Designing a minibinder for a Roadblock/LAMTOR2 domain-containing protein from Chloroflexota

Target sequence: MSWFQEVAANPHIEVALLMDGGGHLIAASQQANTETRRAAAMLRAAEMLADGLADELGRGEVTLLQISTAEAHVLVMPAGRAHYLVLLTQRGAPLELLRTYLSRLQDLPEAEIAAAAQGIPYSPWDDLSVDDLFNALSEWLHNGGDSRS

Starting binder: SRSKMKVAHAIASLRAAFLKEEYGEIIIELIKEGKIEEAKKLKAEAREYIIQVYIETYLETMEILNNN

Every structure and every effect on binding described here is a computed estimate, and none has been measured.

1. Problem: What do F18→V and E63→L in the binder do to affinity? Solution: They are predicted to leave it about the same, so the starting design remains the running best. F18, in the first helix, rests on target M42, a contact the shorter valine loses, while binder V7 picks up target G52. Position 63, in the second helix, makes no lasting contact either way.

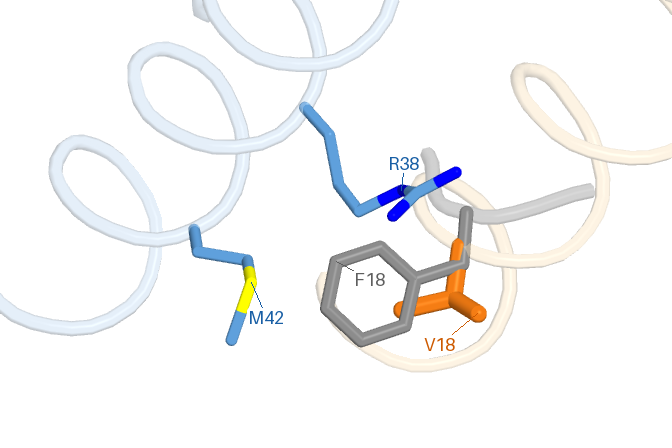
F18→V beside target R38 and M42, with the old side chain gray, the new one orange and target residues blue. Only one of the repeated predictions is pictured each time, with dashes for its possible hydrogen bonds; the text counts only contacts that most of the models share.

2. Problem: Would S13→Y with K20→M make the binder better? Solution: Probably yes, and this design becomes the running best. In the first helix, S13 only grazes the target, whereas tyrosine lies against target R44, A45, M48, V130 and L133. M20 keeps lysine's contacts with target W125 and L128, apart from a hydrogen bond to the L128 backbone. A ring covering this largely nonpolar patch plausibly helps, though the two substitutions are not separated.

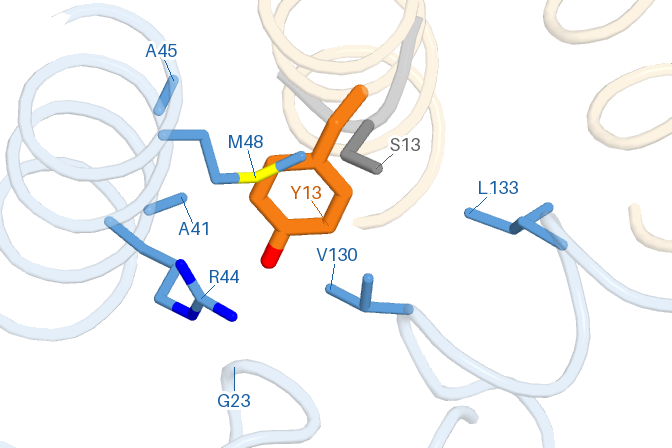
S13→Y among target R44, A45, M48, V130 and L133.

3. Problem: Suppose Y54→L were present. Would the binder be poorer? Solution: Yes, far poorer in the prediction, so Y54 stays. This second-helix tyrosine sits against target L133 and L137. Leucine trades L137 for F134, and binder R47 and I51 lose their contacts with target W125 and L128, respectively. Being hydrophobic is apparently not enough here; the ring's size and shape may matter.

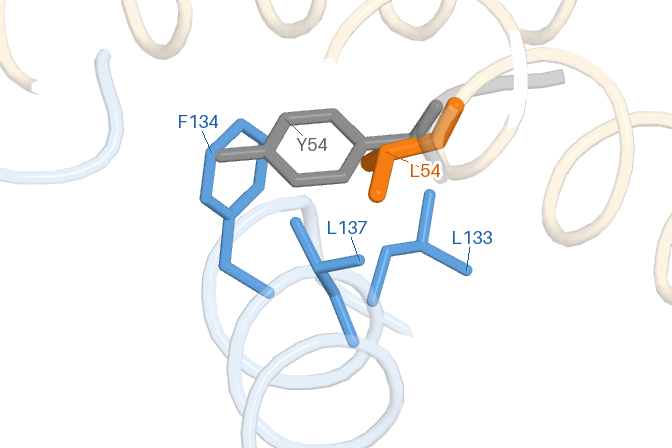
Y54→L beside target L133, F134 and L137.

4. Problem: How do G24→Y and Y54→V affect affinity? Solution: They are predicted to reduce it greatly, and both are discarded. Y24 adds contacts with target loop residues S123, P124 and W125, which glycine scarcely reaches. V54 exchanges target L133 for F134, and binder R47 and I51 again lose loop contacts. The resemblance to the previous design points to the missing ring at 54, but Y24 could contribute.

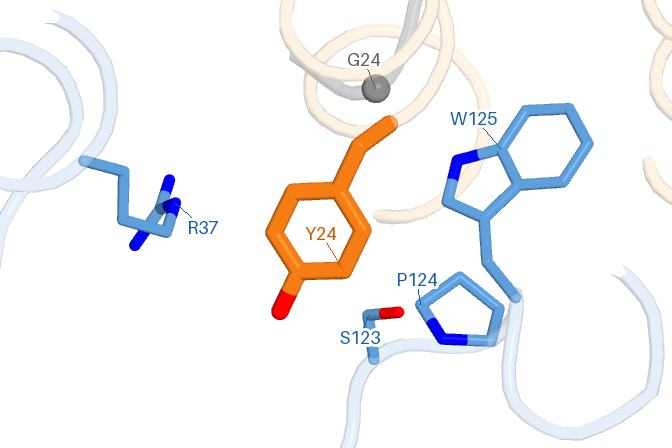
G24→Y beside target S123, P124 and W125.

5. Problem: Would Y58→F improve the binder? Solution: Probably not; it looks unchanged, and the running best keeps Y58. Either ring leans on target L137 from the second helix, which suggests the hydroxyl adds little.

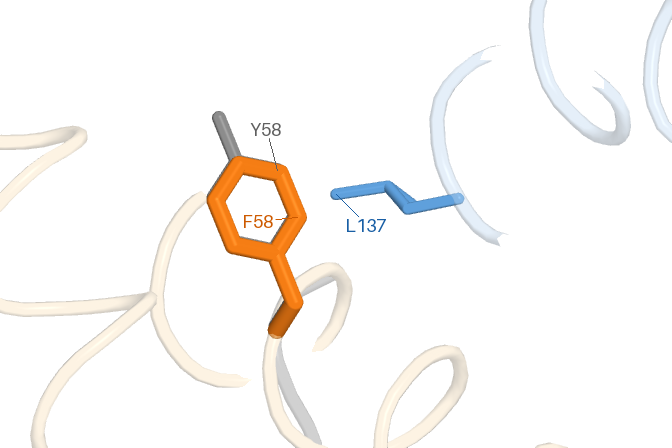
Y58→F beside target L137.

6. Problem: Suppose the binder carried I51→V and Y54→E. Would it bind less well? Solution: Yes, much less well by prediction, so neither is kept. V51 loses target L128 and only brushes L133, while E54 retains L133 but loses L137. A carboxylate among leucines is probably costly, although the shortening at 51 may share the blame.

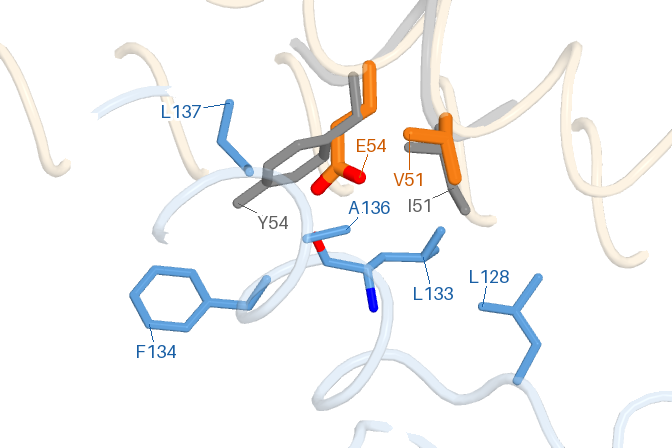
Y54→E and I51→V near target L128, L133 and L137.

7. Problem: What does I55→V do to affinity? Solution: It is expected to reduce it, so I55 stays. Both residues touch target L137 and W140 from the second helix, so the contacts alone do not explain the loss. With one carbon fewer, valine may fit less snugly.

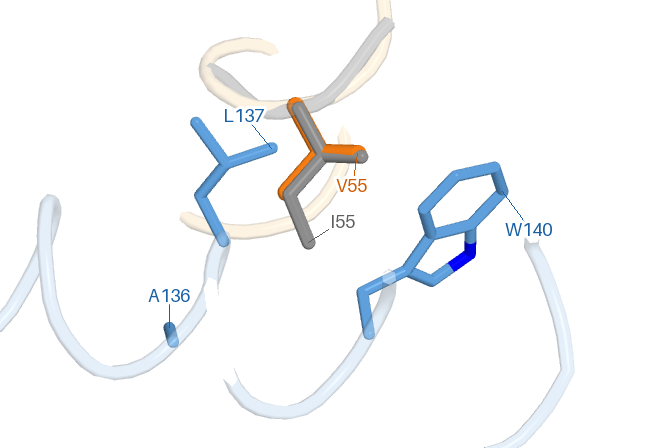
I55→V beside target L137 and W140.

8. Problem: Would I31→E make a better binder? Solution: Probably yes, and it joins the running best. Both side chains, in the first helix, lie just within reach of target Y122. Elsewhere, binder I28 gains contact with Y122, and binder S3 with target G52. A polar residue may suit this edge of the interface, but the contacts give no firm explanation.

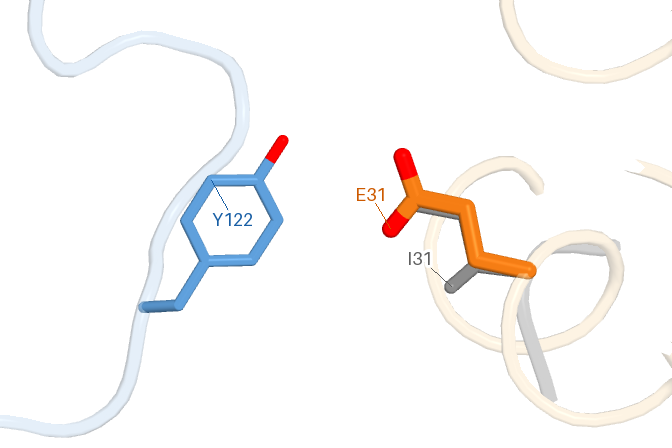
I31→E near target Y122.

9. Problem: Suppose R2→F and Y54→F were present. Would binding suffer? Solution: Yes, it is predicted to weaken, and the pair is dropped. R2, at the start of the first helix, forms a salt bridge with target D55, whereas F2 finds no stable partner. F54 preserves tyrosine's contacts with target L133, F134 and L137. The lost charge pair is a likely cause, though the missing hydroxyl cannot be excluded.

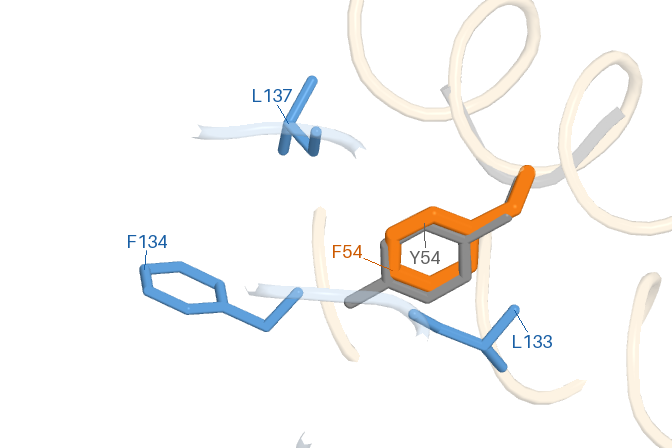
Y54→F beside target L133, F134 and L137.

10. Problem: What happens to affinity with E31→F and E48→D? Solution: It falls in the model, so both glutamates remain. F31 loses even the faint contact with target Y122, and binder position 48, in the second helix, has no regular partner in either form. The contacts explain little. An exposed ring at 31 could be unfavorable, as could aspartate's weaker tendency to form helices.

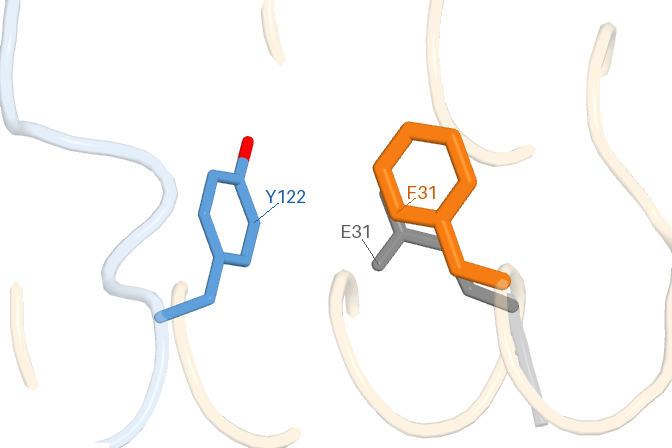
E31→F near target Y122.

11. Problem: Would Y23→R with A46→R help? Solution: Probably not; the design looks worse and is set aside. Binder Y23 and A46 both border target W125, the tyrosine only lightly, and neither arginine keeps that contact. R46 instead forms a salt bridge with target D127 and a hydrogen bond to the P124 backbone, while binder M20 loses its backbone hydrogen bond to W125. The new polar bonds may not repay the disturbance around that tryptophan.

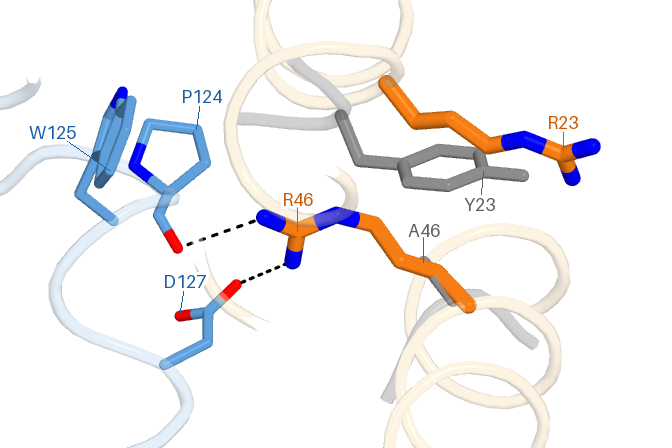
A46→R and Y23→R near target P124, W125 and D127.

12. Problem: Suppose L14→V and E21→W were made in the first helix. Would the binder be poorer? Solution: Yes, according to the prediction, so neither is adopted. L14 nestles against target M42 and A45, but valine only skims A45. W21 contacts target T34 and R38 in place of glutamate's partner, R37. Either looser nonpolar packing or the loss of an acid near arginines could be responsible.

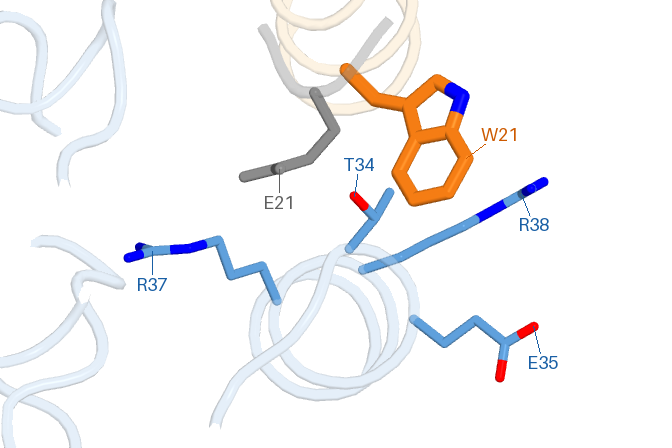
E21→W near target T34, R37 and R38.

13. Problem: What do H9→N and R47→K do to affinity? Solution: They are predicted to raise it, and both enter the running best. In the first helix, position 9 switches from target F134 to M48. In the second, K47 stays against target W125 and L128 but gives up arginine's salt bridge and hydrogen bond with D127. Binder Y58 gains target F134, and binder L59 gains target L137. The second helix may settle more closely, though neither substitution can be credited alone.

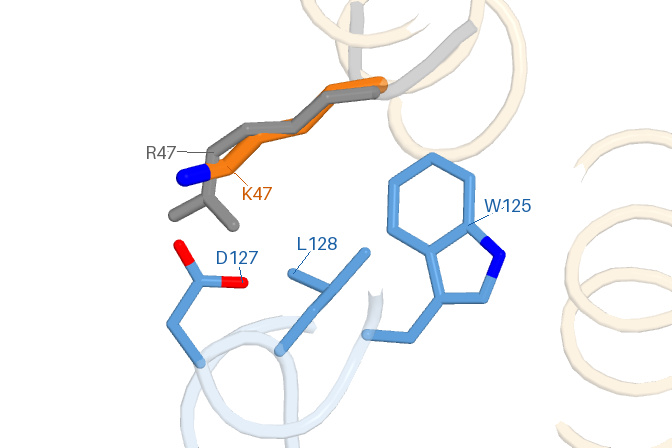
R47→K beside target W125, D127 and L128.

14. Problem: Would I55→W strengthen binding? Solution: Probably not; it looks far worse, and isoleucine remains. Tryptophan keeps target L137 and W140 and adds A136, so the extra contact is no guide. Since valine also fares worse, the site seems to need a side chain of about isoleucine's size.

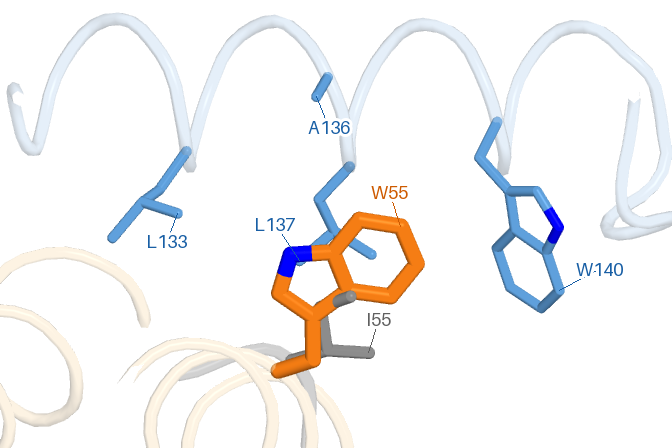
I55→W beside target A136, L137 and W140.

15. Problem: Suppose S3→T were present. Would the binder be weaker? Solution: Yes, it is modelled as weaker, so S3 stays. Serine fits against target G52, D55 and E56 and hydrogen-bonds to E56. Threonine still hydrogen-bonds to E56 but loses the packing, perhaps because its extra methyl prevents a close approach.

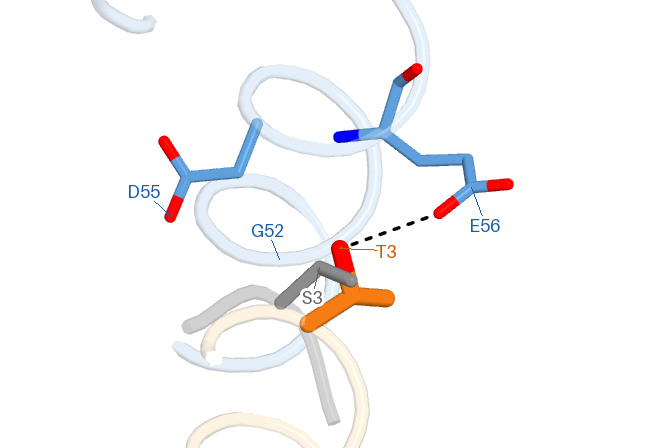
S3→T beside target G52, D55 and E56.

16. Problem: How does affinity respond to Y13→S and M20→K? Solution: It is predicted to drop sharply, leaving the running best unchanged. S13 abandons target R44 and A45 and hardly reaches M48 and V130. K20 regains its hydrogen bond to the target L128 backbone, apparently without making up the loss. This reversal of design 2 supports the pair's value, again without separating them.

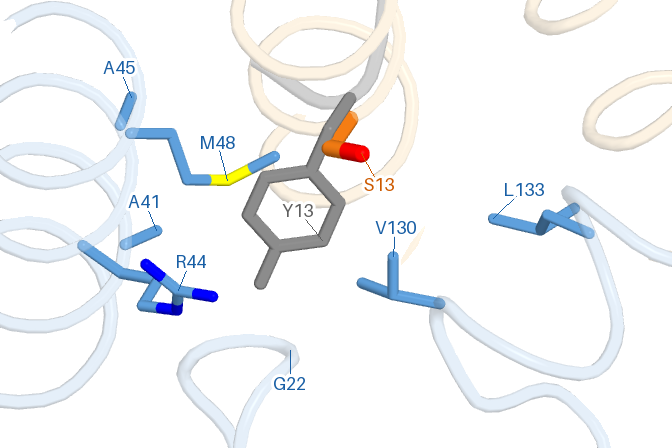
Y13→S among target R44, A45, M48 and V130.

The overall best is design 13, which carries H9→N, S13→Y, K20→M, I31→E and R47→K. It is predicted to bind far better than the starting design, with a confidently modelled interface.

Final binder: SRSKMKVANAIAYLRAAFLMEEYGEIIIELEKEGKIEEAKKLKAEAKEYIIQVYIETYLETMEILNNN

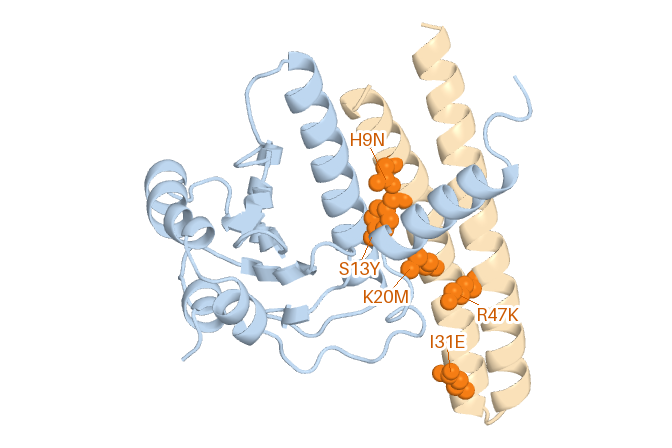
The final complex, with the target pale blue, the binder pale orange and side chains that differ from the start as orange spheres.

The predictions favor a well-fitted hydrophobic center. On the binder's first helix, that means Y13 over target A45, M48 and V130, L14 against target M42 and A45, and M20 against target W125 and L128, although each is tested only in a pair. On the second helix, it means an aromatic ring at 54 against target L133, F134 and L137, isoleucine at 55 against target L137 and W140, and either tyrosine or phenylalanine at 58.

At the edges, the predictions favor polar binder residues: R2 paired with target D55, a small serine at 3 beside target E56, and E31, which hydrogen-bonds to target Y122 in the final model. N9 and K47 are favored together. The predictions argue against aliphatic or acidic replacements at 54, shrinking or enlarging 55, branching at 3, and introducing arginines together at 23 and 46.